# Recognition of a GntR-family regulator by a helical minibinder

The starting design is an 89-residue minibinder that rests its first and fourth helices against a DNA-binding transcriptional regulator of the GntR family from Eubacteriales. Every structure and outcome here comes from computation rather than measurement.

Target sequence: MGKLPKIGNDKTLAEQAYLAIKNAILTNRFKPREILSEEALAEELGISRTPVRVALKELAFERLIILNTGKNAVVSDISKEDIEKVFPIRIALEPLAARYTAKNINEKQVKKLEEILSEQELAIKTEDYNLYVQKDFEFHISLASYADNDLLFEMIKTINTLVQRFLILSETLQENSFAALEEHKKILKELEQKNAGTAEELTKIHVVNVAKRILKNGN

Starting design: MTHPQKQAKKLLKVLKKQLKKPNYNPESIYSKASSKLPGVSKKLKKEFEKEFKKLLKEIKKEGMDEEEAAISLFKLFIQFIMAWLEEKQ

Here is the predicted structure of the unmutated complex.
Amino acid sequence: MGKLPKIGNDKTLAEQAYLAIKNAILTNRFKPREILSEEALAEELGISRTPVRVALKELAFERLIILNTGKNAVVSDISKEDIEKVFPIRIALEPLAARYTAKNINEKQVKKLEEILSEQELAIKTEDYNLYVQKDFEFHISLASYADNDLLFEMIKTINTLVQRFLILSETLQENSFAALEEHKKILKELEQKNAGTAEELTKIHVVNVAKRILKNGN
Amino acid sequence: MTHPQKQAKKLLKVLKKQLKKPNYNPESIYSKASSKLPGVSKKLKKEFEKEFKKLLKEIKKEGMDEEEAAISLFKLFIQFIMAWLEEKQ
């Protein structure tokens, strides 16, 4: 079998630009609908426009920005109305994944979920809301990945990517972070005990509670 | 973010990175964790050492692979950091 030649760099300027711009979007330093100029970004990053353009194309593919004609990009938005459309889908799909995961989960996978929740708890105690949201995302998609259904997993990952962006942009769940963490811990306990019906019901309650918290904090 | 919260966040990132390396040395990482946070009480240090030694024995007895051991170690280190933050309040 033939091999592709090795490439000597660990990270390109385009990859570094991508990570920097993505972090700015996810931490709300670049706000929704903000216009991003290739020239201004290149100047701020201290690099040429070419790696910035490559990074912006990758971000557009991930739907974090919208590329207009010309040189400008626009930070994409996710409205409260958009997130409201997500909730019925979460309520249908995530409890199903929890039911299957409870039947399939092994001890190593339980330990991985425990690690995620421990890090989420530390994020709360260090007031690191971005890390909290990152670990929320990881909990939901790792749980779904253990359901042994690739199509279900991909749907849940897509939905939770939208939730992750909304939570970062809006900061709507900061007050309820301990309540959500406790809900996660209860779900994990039932997954560990292989209580598929209970894990399904607790997951449904959790995603409904998240929806209520988001809708009550929004105006 | 308070200064202890910034120190905790920094240590967490270091420990996570080190536990992802192949063939990491658990005792070396434990040493770094136990020495990096200023003003750790003697009681907390003793409890952390006790729990670390217990976890090392458990890793060997149960035949945990390197990834499973890293997960368990990282969780223990998080618990240590959280306990230290509690002392600083």

All residues cited with numbers above 100 are the target's; the rest are the binder's. Helix 4 lays I71, F74, I78, I81 and M82 along a target helix, with the last three gathered around L122. At one end, the acidic D65, E67 and E68 meet K108 and K111. At the other, Q5 and K9 of helix 1 reach the stretch from K125 to D128. Each mutant is made from, and compared with, the incumbent, the best design so far.

## 1. D65G

Swapping in D65G is predicted to leave a much weaker binder. D65, in a loop near the start of helix 4, forms a salt bridge with target K108. Glycine removes the charge and loosens the backbone, and either could explain why the mutant cannot be placed reliably on the target.

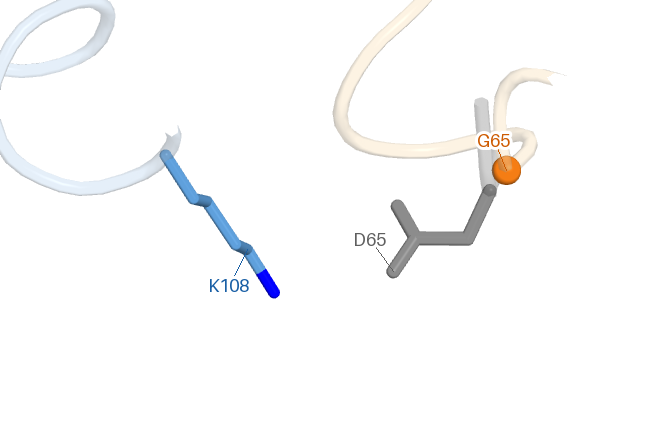
D65G beside target K108, with the old side chain in gray, the new residue in orange and the target in blue. The close-ups each come from a single predicted structure, whose polar contacts are dashed; some don't hold up in repeat predictions, and the text doesn't count them.

## 2. L12K+I71R

When introduced together, L12K+I71R greatly impair predicted binding. L12 of helix 1 lies against E119 and L122, while I71 nestles among K111, K112 and E115. No dependable pose emerges. Long cationic side chains may suit these packing sites poorly, but the two effects cannot be separated.

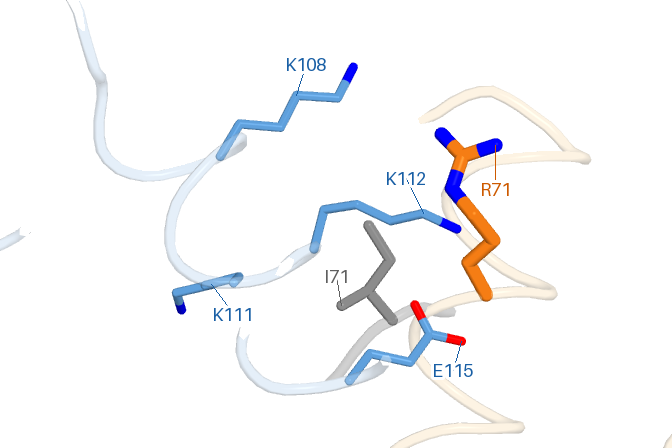
I71R among target K108, K111, K112 and E115.

## 3. E68D

With E68D, the binder is expected to hold the target more loosely. E68 pairs with K111 from helix 4. Aspartate keeps the charge but is one methylene shorter, so reach may matter, although the mutant's placement is too uncertain to confirm this.

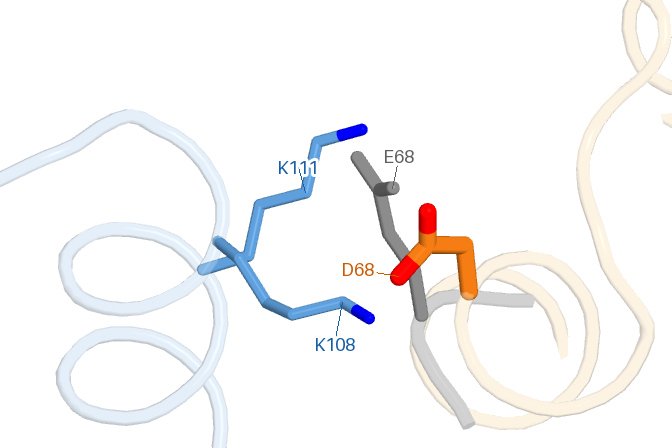
E68D near target K108 and K111.

## 4. Q79D

The computed verdict on Q79D is a large improvement, and this mutant replaces the starting design as incumbent. Q79 of helix 4 has no consistent partner, and D79 only grazes S118. Meanwhile, the contact of L12 with E119 and the salt bridge from K75 to E114 disappear. These contacts do not explain the gain.

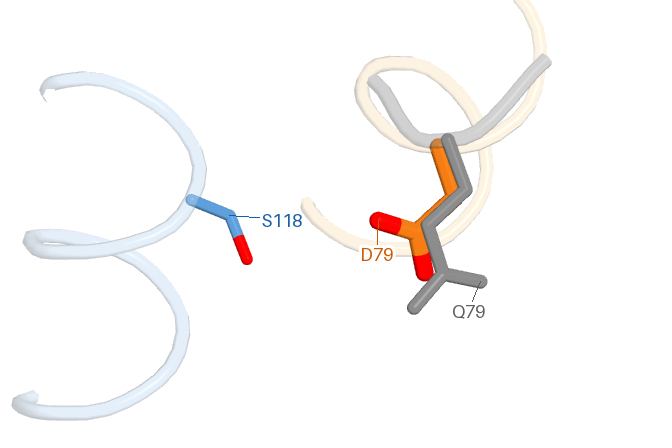
Q79D beside target S118.

## 5. A8Y+I78Y

Substituting A8Y+I78Y is expected to make the binder far weaker. A8 of helix 1 just reaches T126, whereas I78 sits against S118, E119 and L122 in the middle of the interface. The mutant has no trustworthy pose, possibly because one or both tyrosines are too bulky for the space available.

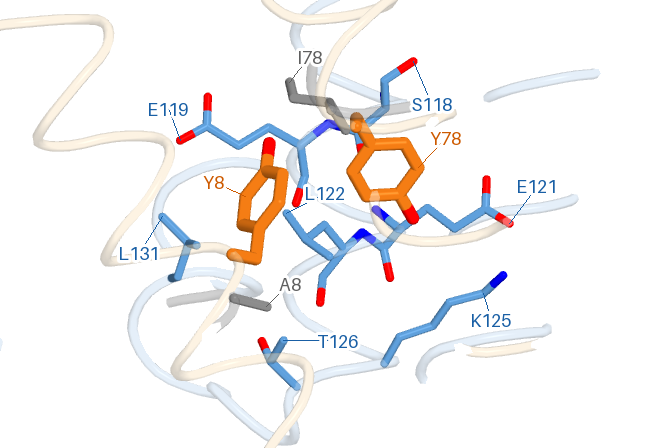
A8Y+I78Y laid onto the incumbent's pose, with target residues including S118, E119, L122 and T126.

## 6. M64W+I81F

In this binder, M64W+I81F severely impairs modelled binding. Loop residue M64 brushes K111, and I81 leans on L122. Larger aromatic side chains might disturb either site, but the new contacts cannot be established.

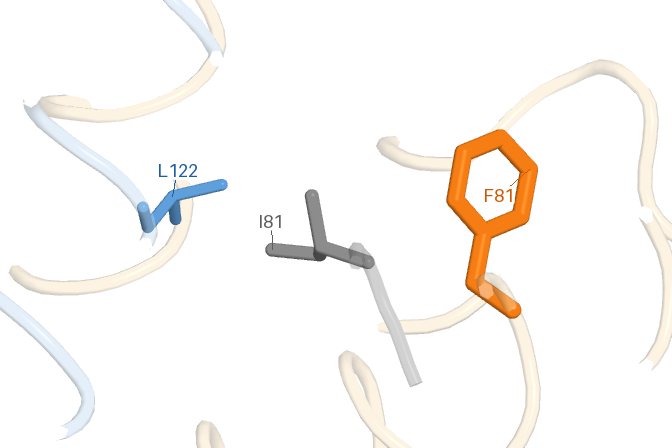
I81F laid onto the incumbent's pose beside target L122.

## 7. M64Q+I81V

Carrying M64Q+I81V, the binder is predicted to bind much more loosely, with no well-defined position on the target. Glutamine makes the residue near K111 polar, and valine trims a carbon from the one against L122. Together with the previous mutant, this suggests a close fit for isoleucine, though losing M64 could equally explain both results.

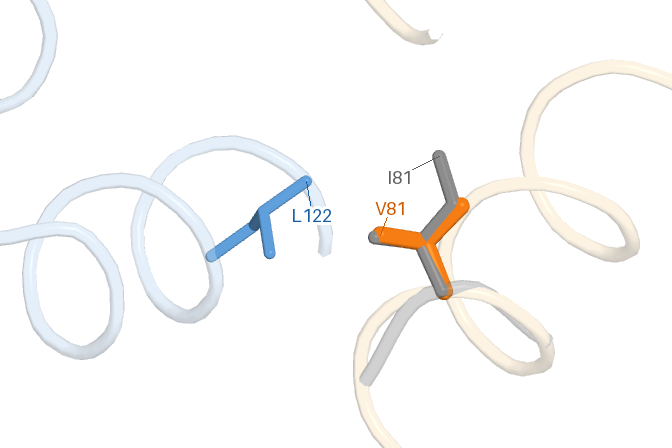
I81V laid onto the incumbent's pose beside target L122.

## 8. M82Y

For M82Y, the prediction is much worse binding. M82 of helix 4 spreads across E121, L122 and K125. A flexible methionine can follow that surface in a way a rigid phenol ring probably cannot, and no convincing complex results.

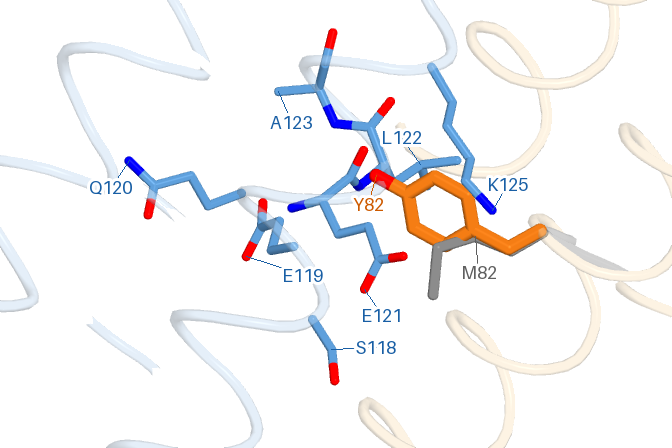
M82Y laid onto the incumbent's pose, with target residues including S118, E121, L122 and K125.

## 9. Q5M

Swapping in Q5M gives a far weaker binder by computation. Q5 lies against T126 and E127 and hydrogen-bonds to the backbone of K125. Methionine lacks the amide for that bond, but the mutant's pose is unresolved, leaving the cause open.

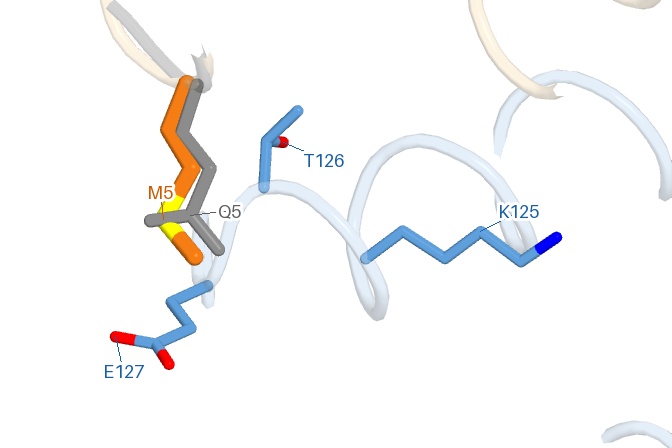
Q5M near target K125, T126 and E127.

## 10. M1R

Introducing M1R sharply reduces predicted binding. The N-terminal M1 only skims T126 and E127. Arginine could in principle pair with E127, yet no reliable arrangement appears, and such light original contacts do not account for the loss.

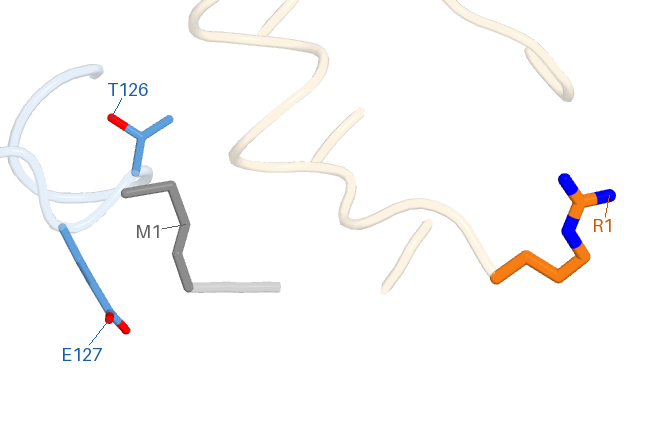
M1R laid onto the incumbent's pose near target T126 and E127.

## 11. Q5M+K75R

With Q5M+K75R, the modelled hold on the target is much looser. Besides giving up the bond from Q5 to K125, the mutant puts a broader guanidinium group where K75 lies along E114 and E115. Its placement is uncertain, as with Q5M alone, so K75R offers no evident rescue.

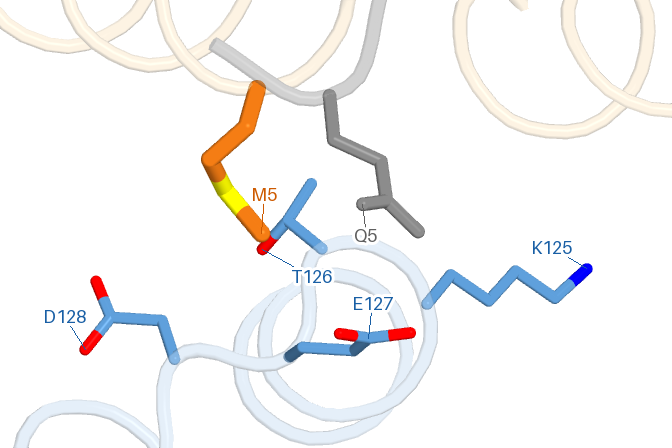
Q5M laid onto the incumbent's pose near target K125, T126, E127 and D128.

## 12. Q5M+F74N

The computed verdict on Q5M+F74N is improved binding, and both changes join Q79D in the incumbent. M5 still rests on T126 and E127, without the backbone hydrogen bond. Where F74 sets a nonpolar ring against E115 and E119, N74 touches E115 and hydrogen-bonds to it. On helix 1, L12 and K16 now settle against E119, and the like charges of E62 and target E107 are no longer close.

Since Q5M alone fares badly, F74N makes the difference when M5 is present. A small amide plausibly suits this acidic patch and leaves helix 1 room to approach. Whether M5 adds anything is unknown, because F74N is not tested alone.

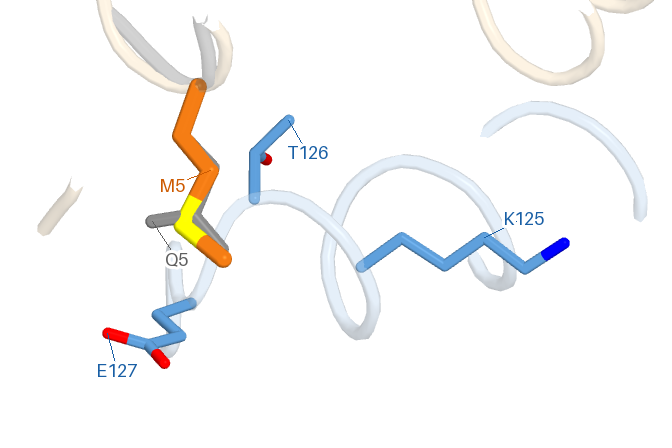
Q5M beside target K125, T126 and E127.

## 13. M1R

Placing M1R in the new incumbent is predicted to weaken it. R1 finds no lasting partner, giving up the light touch of M1 on T126 and E127. K9 also trades its packing and salt bridge with D128 for a hydrogen bond to the T126 backbone, apparently a poor exchange.

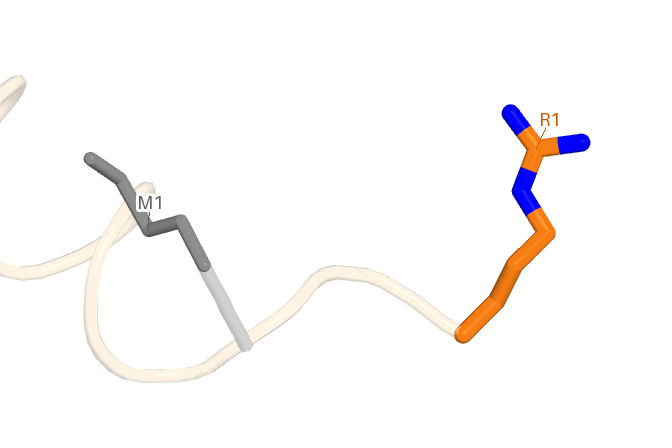
M1R, with the old binder laid onto the new pose and no target residue close enough to draw.

## 14. E67D

When introduced into helix 4, E67D impairs computed binding. E67 both lies against K108 and forms a salt bridge with it, whereas D67 scarcely reaches it. As at position 68, the charge seems to need the length of glutamate.

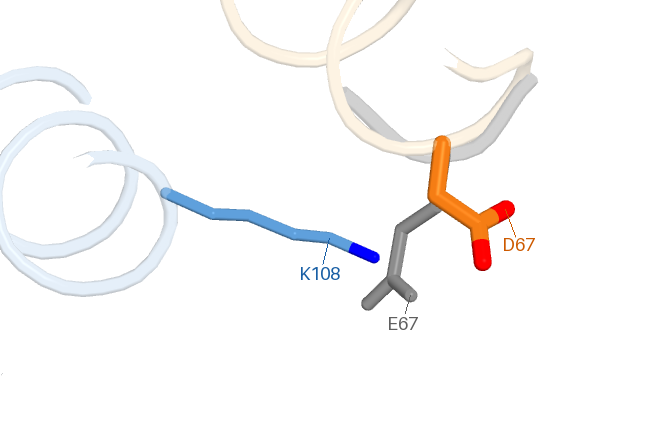
E67D beside target K108.

## 15. I78A

With I78A, much looser binding is expected. Isoleucine covers S118, E119 and L122; alanine only brushes S118 and L122, and L12 loses its contact with E119. The smaller side chain probably leaves a gap at the centre of the interface.

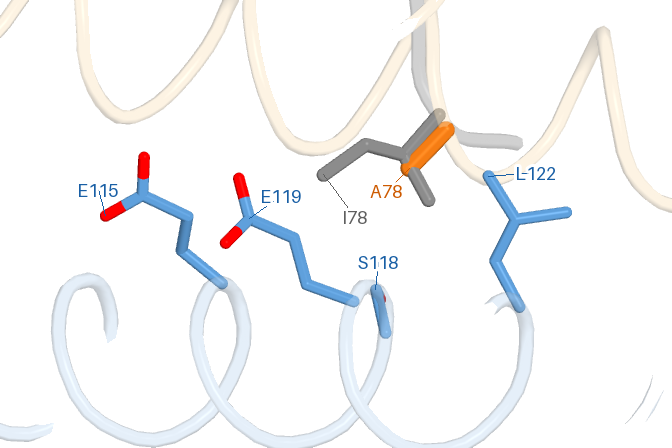
I78A among target E115, S118, E119 and L122.

## 16. A8I+E86M

For A8I+E86M, predicted binding is far worse, and no pose can be trusted. Isoleucine adds bulk where A8 grazes T126, while methionine removes the charge that pairs E86 of helix 4 with K125. Crowding, the lost salt bridge or both may be responsible.

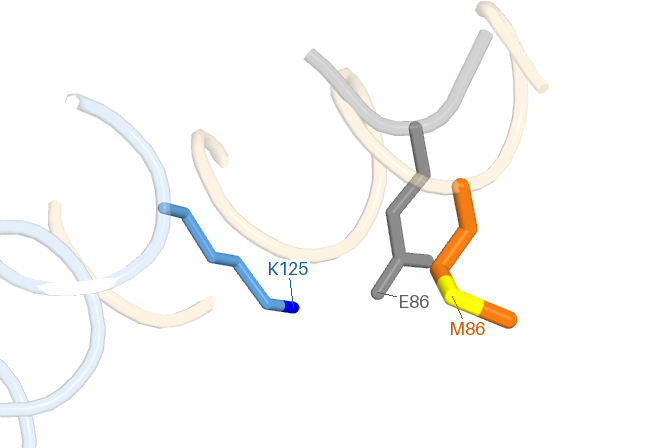
E86M laid onto the incumbent's pose beside target K125.

## 17. L85F

Swapping in L85F is predicted to leave a much weaker binder. L85 of helix 4 lightly touches L122, K125 and T126. F85 presses on K125 alone, and K16 no longer packs against E119. The ring may gain its local contact at the expense of the wider fit.

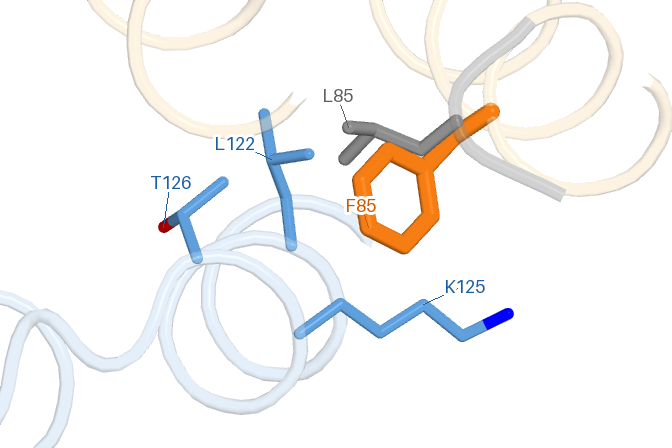
L85F near target L122, K125 and T126.

## 18. M1R+M82I

Introduced together, M1R+M82I impair modelled binding. R1 turns a glancing contact with E127 into a salt bridge, while I82 keeps E121, L122 and K125 but loses S118. L12 and K16 stop packing against E119, and E86 comes near the like-charged E121. These costs seem to outweigh the new bridge, though neither change can be blamed alone.

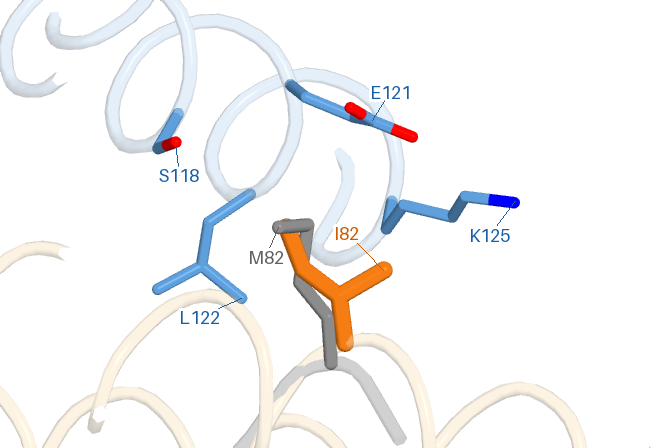
M82I among target S118, E121, L122 and K125.

## What this target wants from a binder

The best design overall is Q5M+F74N+Q79D. It has a confidently modelled interface and is predicted to bind far better than the start.

Final design: MTHPMKQAKKLLKVLKKQLKKPNYNPESIYSKASSKLPGVSKKLKKEFEKEFKKLLKEIKKEGMDEEEAAISLNKLFIDFIMAWLEEKQ

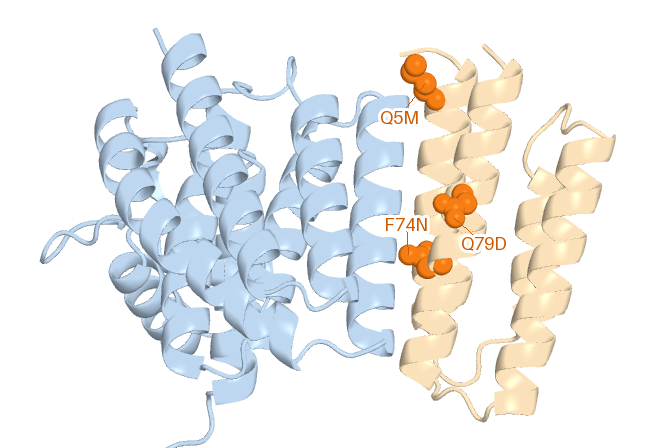
The final complex, with the target in pale blue, the binder in pale orange and the side chains changed by Q5M+F74N+Q79D as orange spheres.

The predictions favor an aliphatic centre, with binder L12, I78, I81 and M82 around target L122 and I71 farther along the helix. They favor complementary charges around it: D65, E67 and E68 facing K108 and K111, E86 facing K125, and K9 and K16 facing D128 and E119, respectively. Position 74 does better with asparagine beside E115, at least when M5 is present. Aspartate is favored at 79, for reasons the contacts leave unclear.

The predictions disfavor shortening the glutamates at 67 and 68, glycine at 65, alanine at 78, arginine at 1, and the aromatic rings tried at 82 and 85. Added bulk at 8, 78 or 81 and positive charge at 12 or 71 also look unfavorable, although that evidence comes only from paired changes.